# A nanobody against an oxidoreductase C-terminal domain

The target is an oxidoreductase C-terminal domain-containing protein from Actinomycetes, possibly just one domain of it. The site spans several strands, neighbouring loops and a short helix.

Target sequence: MPYVWSDQFGLKIQVAGRTDLADEVVPLHGDGLDGGPVRGTVVGYFAGGELVAVAAFGAARYLPRYRSLVAAGAGPAAVSAVAGELRSAATR

Starting nanobody: QVQLVESGGGLVQAGGSLRLSCAASGRTAGILAMGWFRQAPGKEREFVAAILWVVGGTYYADSVKGRFTISRDNAKNTVYLQMNSLKPEDTAVYYCAALVNAPEIPFKEEEFDYWGQGTQVTVSS

Folding the sequences together gives this model.
Amino acid sequence: MPYVWSDQFGLKIQVAGRTDLADEVVPLHGDGLDGGPVRGTVVGYFAGGELVAVAAFGAARYLPRYRSLVAAGAGPAAVSAVAGELRSAATR
Amino acid sequence: QVQLVESGGGLVQAGGSLRLSCAASGRTAGILAMGWFRQAPGKEREFVAAILWVVGGTYYADSVKGRFTISRDNAKNTVYLQMNSLKPEDTAVYYCAALVNAPEIPFKEEEFDYWGQGTQVTVSS
């Protein structure tokens, strides 16, 4: 019997881009990389200083903006600026 | 490319314990999750346990909850399965698997990208 473990968890894991290209992983939103809650976490994947993927853990609302940055091969400064913009928008 | 090497299988009496290890090498930064699956003779492969790689989160099949524990050592790129209170029905080949190339939405367990060769666990009555 096939078993879909992600549905069993009640957590949607969604990815833009290709994580298999990455050499570095950084937090973009939430605290899951630092031992905090997994839900609401967004993680950026870089290769050679370019964003190659983004993974969202119960945080799909962030994916459209990061998908565009992955397509553009955005650098860390541009990604950090967008992350800051999105955090500020969430508090309004 | 990710390579997975399992170890720790063997023969044990019912009620005993074993600890399986799975060492990942290669481009491991992109791993999203690692898991353990098992296949008994004449049966379909089934999910046992999974752990999210860069964030926390552990998940278990109902048949092993309370008896098995999955853990990780990110510094060693290694995942462990501690199997306690083993039963004859736990007899199977245990496979380590890694999920890297998830589709954007939604991913399914059948899409695990890399698999180890398997390690036999035999629980005698």

Numbering is sequential along each chain, with no antibody scheme. All structures and binding effects here are computed, not measured. Each candidate is built on, and compared with, the best design so far.

## The rim of the site

What happens when the nanobody takes A29W/E109W? Predicted binding is essentially unchanged. In CDR1, W29 adds target V25 to alanine's contact with D23, and in CDR3, W109 reaches target W5 as well as Y3. Framework F47, however, loses target W5. Extra contact need not bring a gain.

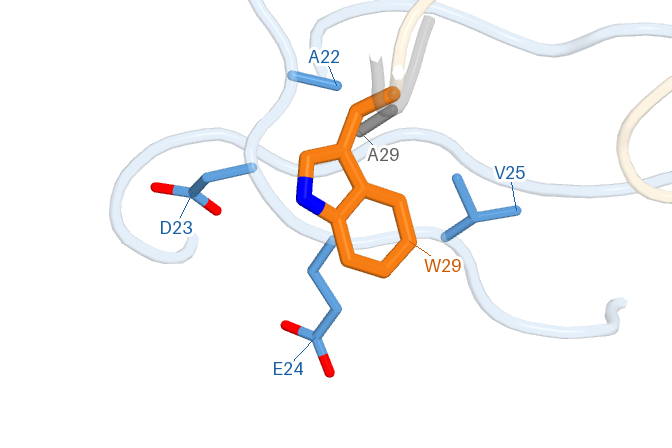
A29W beside target A22, D23, E24 and V25, with the old side chain gray, the new one orange and target residues blue. In every panel, a dashed line is a polar contact in that particular model; the text counts only contacts that most of the models share.

How does R27Y/P103M/E104M fare? It underperforms in silico, and no reliable pose emerges. Binder R27 had hydrogen-bonded to the backbone of target L21, while P103 and E104 contributed little contact, so losing the arginine is a plausible cause.

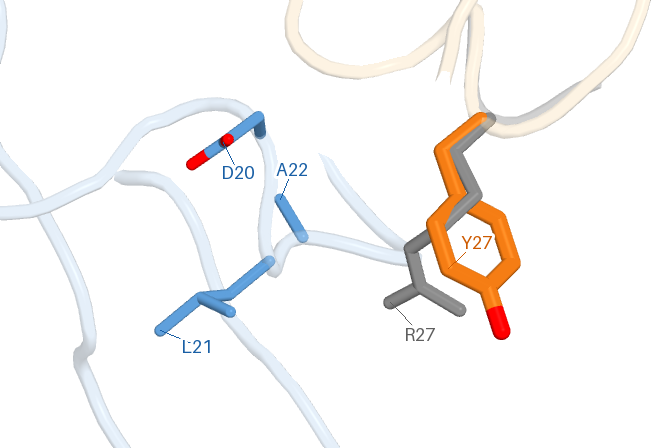
R27Y with target D20, L21 and A22.

## The hydrophobic patch and its surroundings

And L32Y/V54D? This pair is predicted to diminish binding sharply, leaving the pose uncertain. Binder L32 had rested on target V15, and V54 on target L33 and V43. Burying a charge among those nonpolar groups would be costly, though the bulkier tyrosine may also interfere.

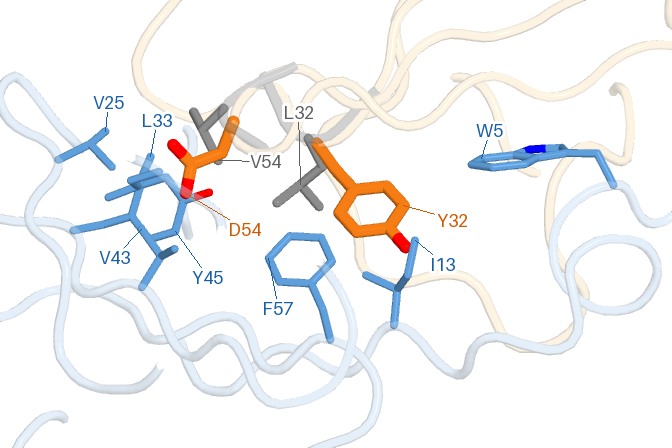
V54D and L32Y, laid onto the earlier pose, with target residues including I13, L33, V43 and F57.

What about G30Y/V55P? The candidate is expected to be a much weaker binder and cannot be placed confidently. Binder G30 had made a backbone hydrogen bond to target T19, and V55 lay against target G32, V38 and F57. Tyrosine may crowd the first spot, or proline may bend CDR2 away from the second.

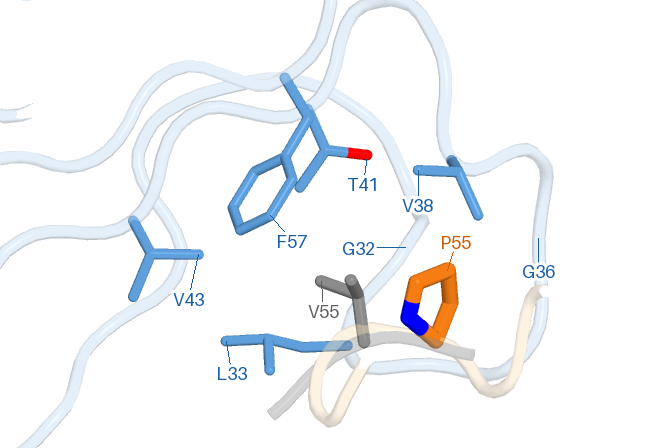
V55P with target residues including G32, V38 and F57.

Does G57A/E109M make a difference? Predicted binding stays about level. The pose shifts, binder position 57 loses its faint touch on target V38, and position 109 trades target Y3 for W5. Neither original side chain seems essential.

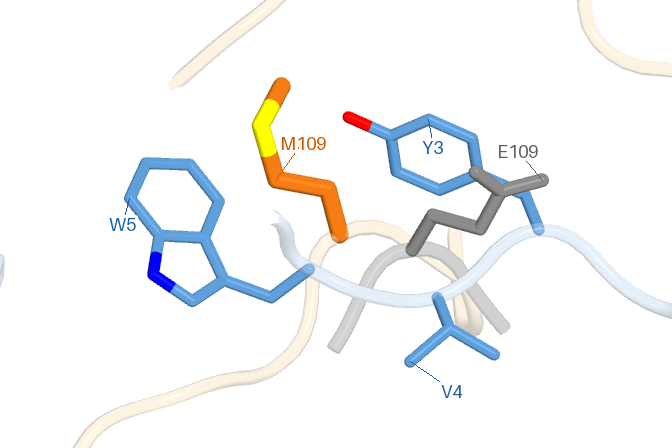
E109M with target Y3, V4 and W5.

## CDR1 and the CDR2 tip

What does A29V/P103E do? It is predicted to boost binding and becomes the best design so far. In a shifted pose, binder V29 covers target A22, D23 and E24, where alanine met only D23. Binder E103 merely grazes target I13. Valine's broader fit may help, but the swaps are not tested separately.

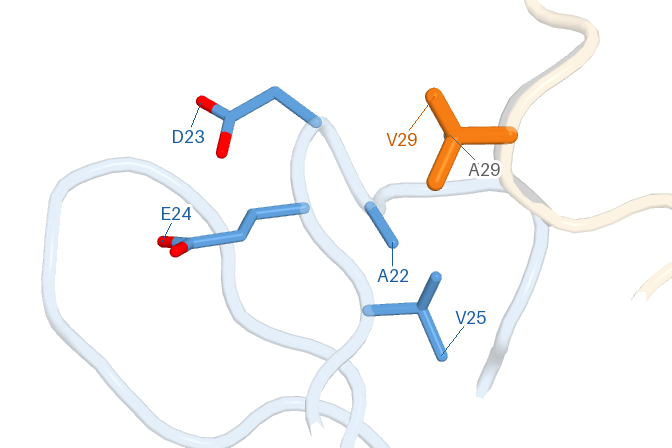
A29V with target A22, D23, E24 and V25.

With those swaps carried forward, what comes of V54I/G56A/E103D? Predicted binding hardly moves. Binder V54 meets only target L33 in this pose, and isoleucine extends to V43 and F57, while binder A56 and D103 stay peripheral. The added packing brings no net benefit, so the swaps are dropped.

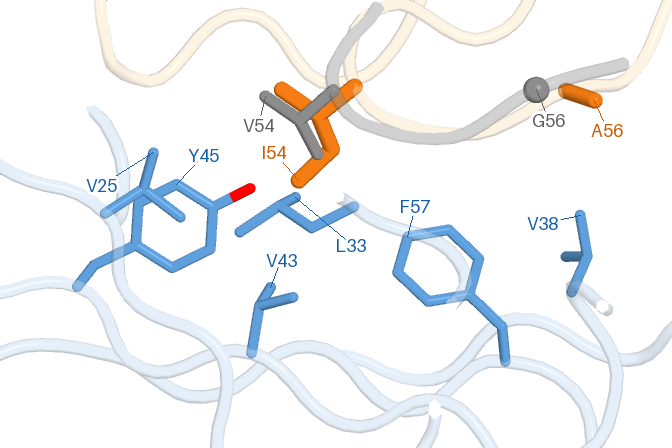
V54I and G56A with target residues including L33, V38, V43 and F57.

## The helix, strand and aromatic loop

How does CDR3 respond to V100S/E103G/I105P? The candidate is predicted to bind more weakly. Binder S100 keeps the backbone hydrogen bond to target T19 but loses valine's packing on D20, and P105 gives up isoleucine's packing on target I13. A new backbone bond from G103 to target I13 apparently cannot compensate.

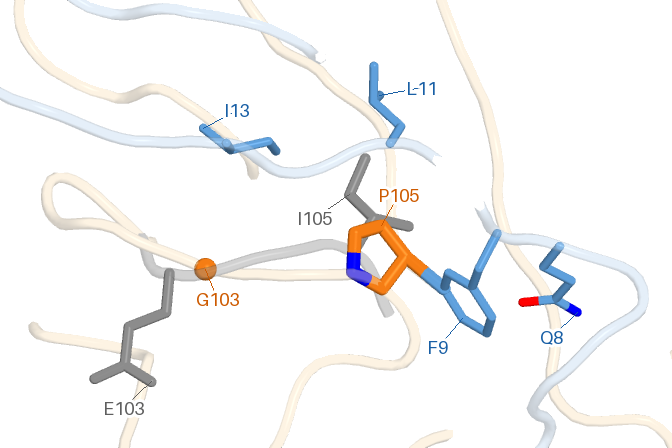
I105P and E103G with target Q8, F9, L11 and I13.

What if the swaps are R27G/A102G? Predicted binding is reduced. Binder position 27 loses its hydrogen bond to the backbone of target L21, while position 102 skims target V15 as before. The missing arginine is the likelier explanation, although glycines can also loosen loops.

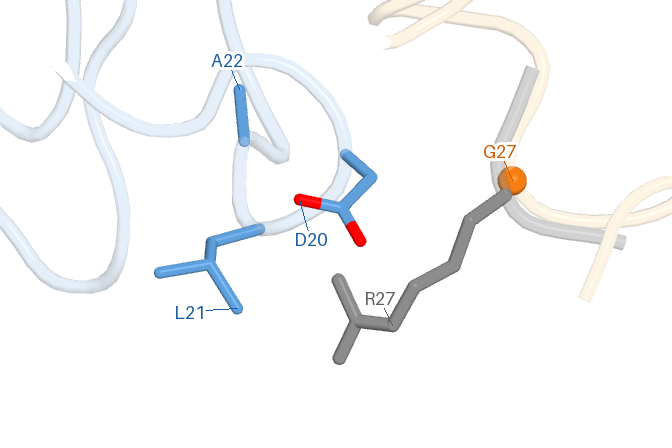
R27G with target D20, L21 and A22.

Where does G30T/L52D/E104L lead? It underperforms badly in silico, with no dependable pose. Binder L52 had leaned on target I13, a poor neighbour for a charged aspartate. The candidate also replaces G30, whose backbone bonded to target T19, and the lightly engaged E104, so the cause remains uncertain.

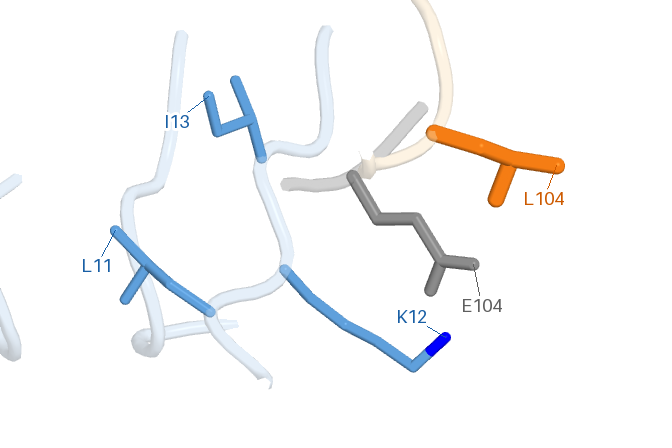
E104L, laid onto the earlier pose, with target L11, K12 and I13.

What follows from V100G/F107V? A weaker binder is expected. Binder V100 had engaged target T19 and D20, and F107 had covered target W5 and I13. Neither smaller replacement holds a steady contact, and the pose shifts, with binder V29 slipping off target D23 and E24.

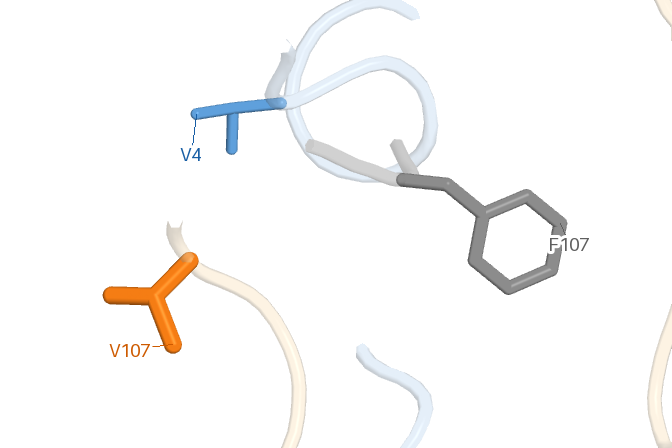
F107V near target V4, with the old binder laid onto the new pose.

How about V54I/V100L/E103L? These swaps are predicted to diminish binding. Binder I54 adds target V43, L100 preserves valine's contacts, and L103 gains a backbone bond to target I13. Elsewhere, binder A50 loses target W5, and Y59 exchanges target F9 for Q8. The contacts do not clearly explain the decline.

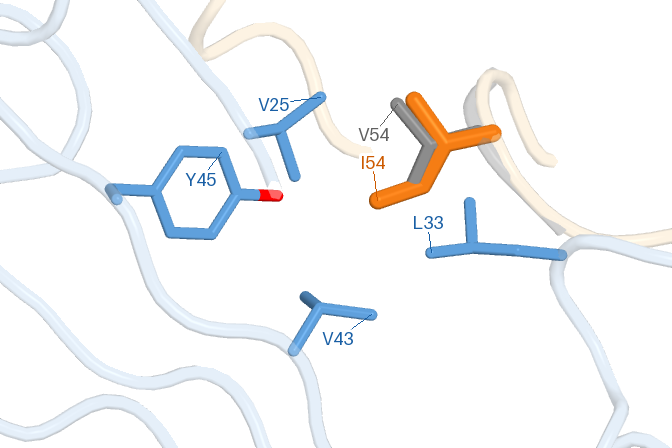
V54I with target V25, L33, V43 and Y45.

What is the effect of V29E/F107M? Predicted binding falls steeply. Binder E29 retains only target D23, bringing a negative charge to an acidic stretch, where repulsion is likely. Binder M107 meets target V4 instead of W5 and I13, giving up the ring's broad packing.

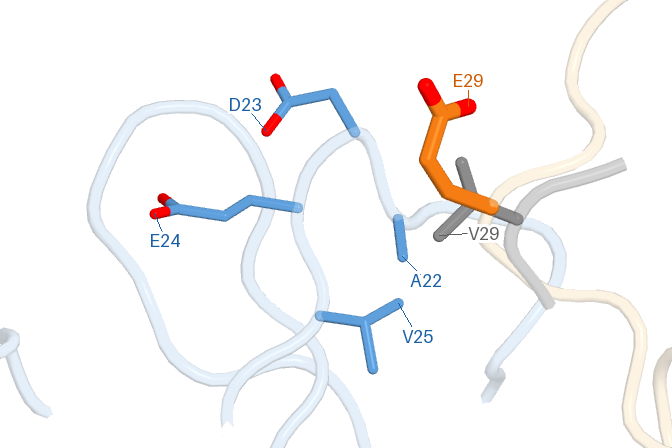
V29E with target A22, D23, E24 and V25.

## CDR2 and the contacts on either side

What does V55A/P106I bring? Predicted binding is much the same. Binder A55 loses target G32 but keeps V38 and F57, so a smaller side chain seems tolerable here. Binder I106 has no steady contact, where proline only brushed target W5 and S6.

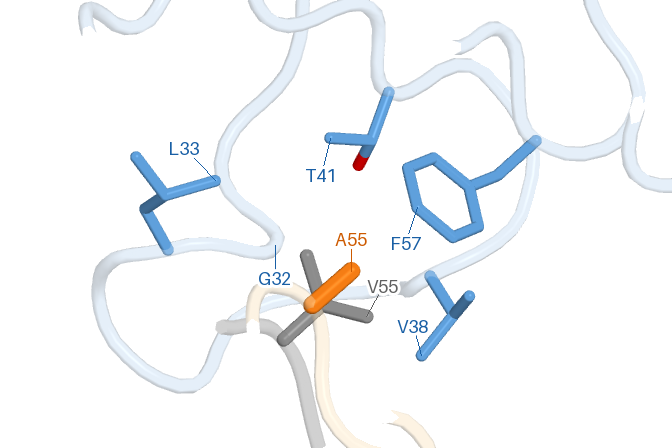
V55A with target G32, L33, V38, T41 and F57.

And V54I/P106Y/D113N? This candidate outperforms in silico and becomes the best design so far. Binder I54 spreads from target L33 to V43 and Y45, and Y106 settles against target W5 and S6, while binder A50 and Y59 release that tryptophan. Position 113 makes no steady contact either way. Since earlier candidates containing I54 show no gain, the tyrosine is a plausible contributor, though it is not isolated.

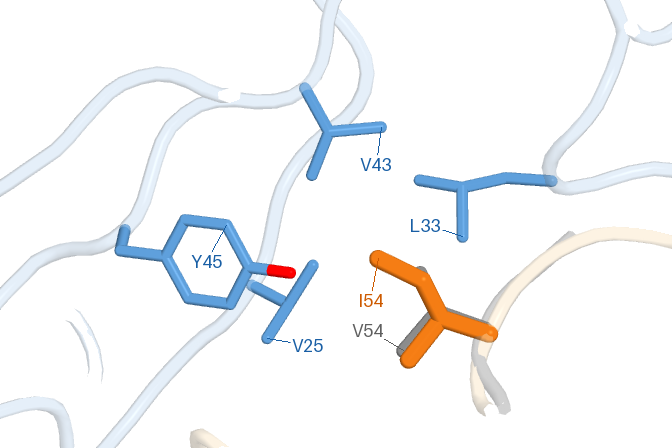
V54I with target V25, L33, V43 and Y45.

Building on that design, how does R27L/G56S/I105T do? It is predicted to bind more weakly. Binder R27 now hydrogen-bonds to the backbone of target D20, L21 and A22, which leucine's side chain cannot do. Binder T105 keeps both the backbone bond and the packing with target I13, and S56 stays marginal, pointing suspicion at the lost arginine.

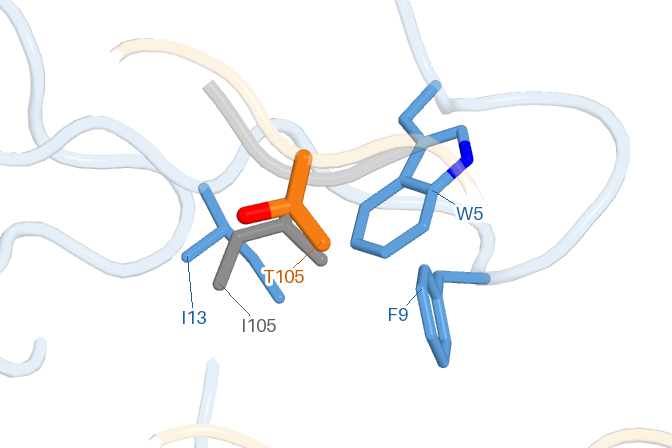
I105T with target W5, F9 and I13.

What happens with R27S/L52I? A far weaker binder is expected. Binder S27 is probably too short to reach the backbone that arginine held. Binder I52 meets target I13 and F57 just as leucine did, so the contacts leave the size of the drop unexplained.

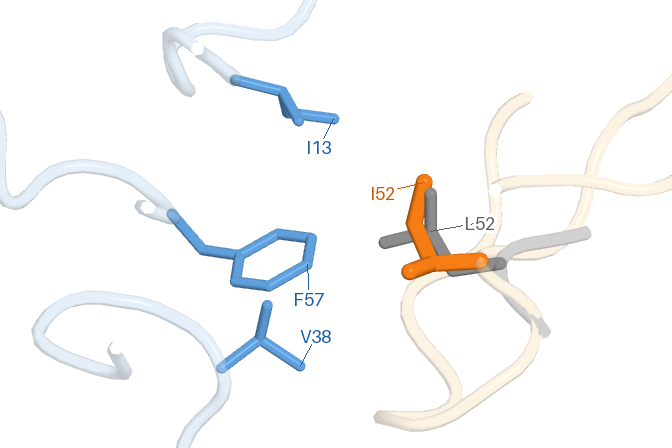
L52I with target I13, V38 and F57.

What of E103P/Y106I? Predicted binding is reduced. Binder P103 preserves the backbone bond with target V15, but I106 loses tyrosine's packing on target W5 and S6. Isoleucine again finds no steady partner here, suggesting that a ring suits this spot better.

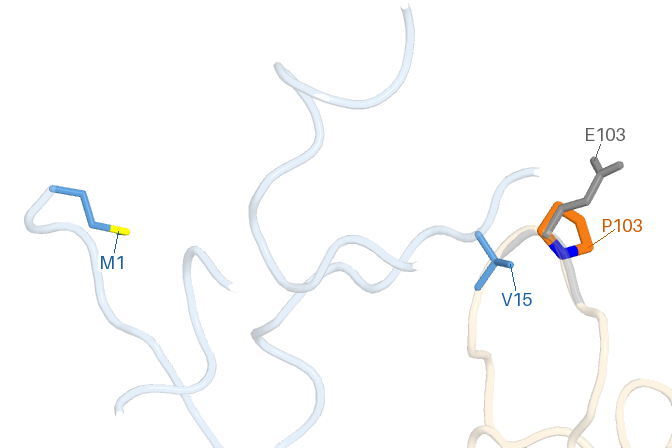
E103P with target M1 and V15.

How does R27I/Y59N compare? It underperforms in silico. Binder I27 only grazes target D20 and A22, without arginine's hydrogen bonds. Binder N59 adds target W5 and Q8 to its contact with F9, but Y106 comes away from target W5 and S6. Either loss could matter.

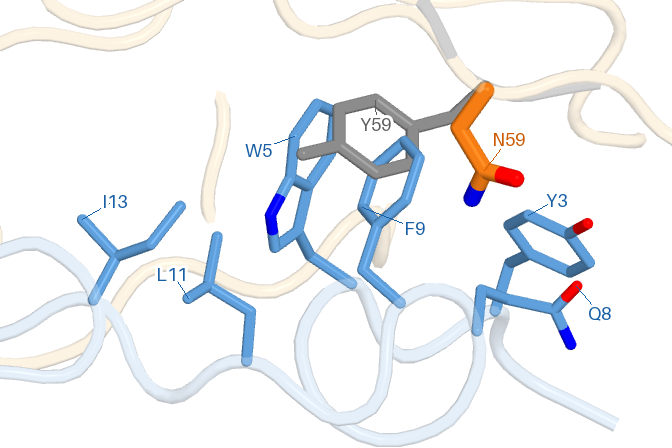
Y59N with target residues including W5, Q8 and F9.

## The whole interface

The overall best design carries A29V/V54I/P103E/P106Y/D113N. It is predicted to bind far more tightly than the start, with a confidently modelled interface.

Final sequence: QVQLVESGGGLVQAGGSLRLSCAASGRTVGILAMGWFRQAPGKEREFVAAILWIVGGTYYADSVKGRFTISRDNAKNTVYLQMNSLKPEDTAVYYCAALVNAEEIYFKEEEFNYWGQGTQVTVSS

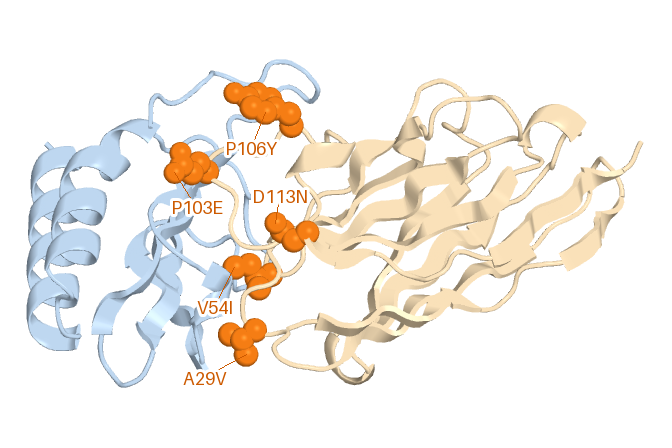
The final complex, with the target pale blue, the binder pale orange and side chains that differ from the start as orange spheres.

What does this target want? Because the swaps come in groups, each preference is an inference.

In CDR1, the predictions favor R27, bonding to the backbone of target D20 to A22. Every candidate replacing it underperforms. They also favor a compact, uncharged V29 beside target D23 and E24, glycine at binder position 30 against target T19, and L32 on target V15 and T19.

In CDR2, they favor nonpolar side chains: L52 on target I13 and F57, I54 on target L33, V43 and Y45, and valine or alanine at 55 on target V38 and F57. Binder Y59 covers target F9.

In CDR3, they favor V100 on target D20, backbone pairing from E103 and I105 to target V15 and I13, and aromatic Y106 and F107 against target W5, S6 and F9.

The predictions argue against acidic side chains at binder positions 29, 52 and 54, replacing G30, proline at 55, and giving up the rings at 106 and 107.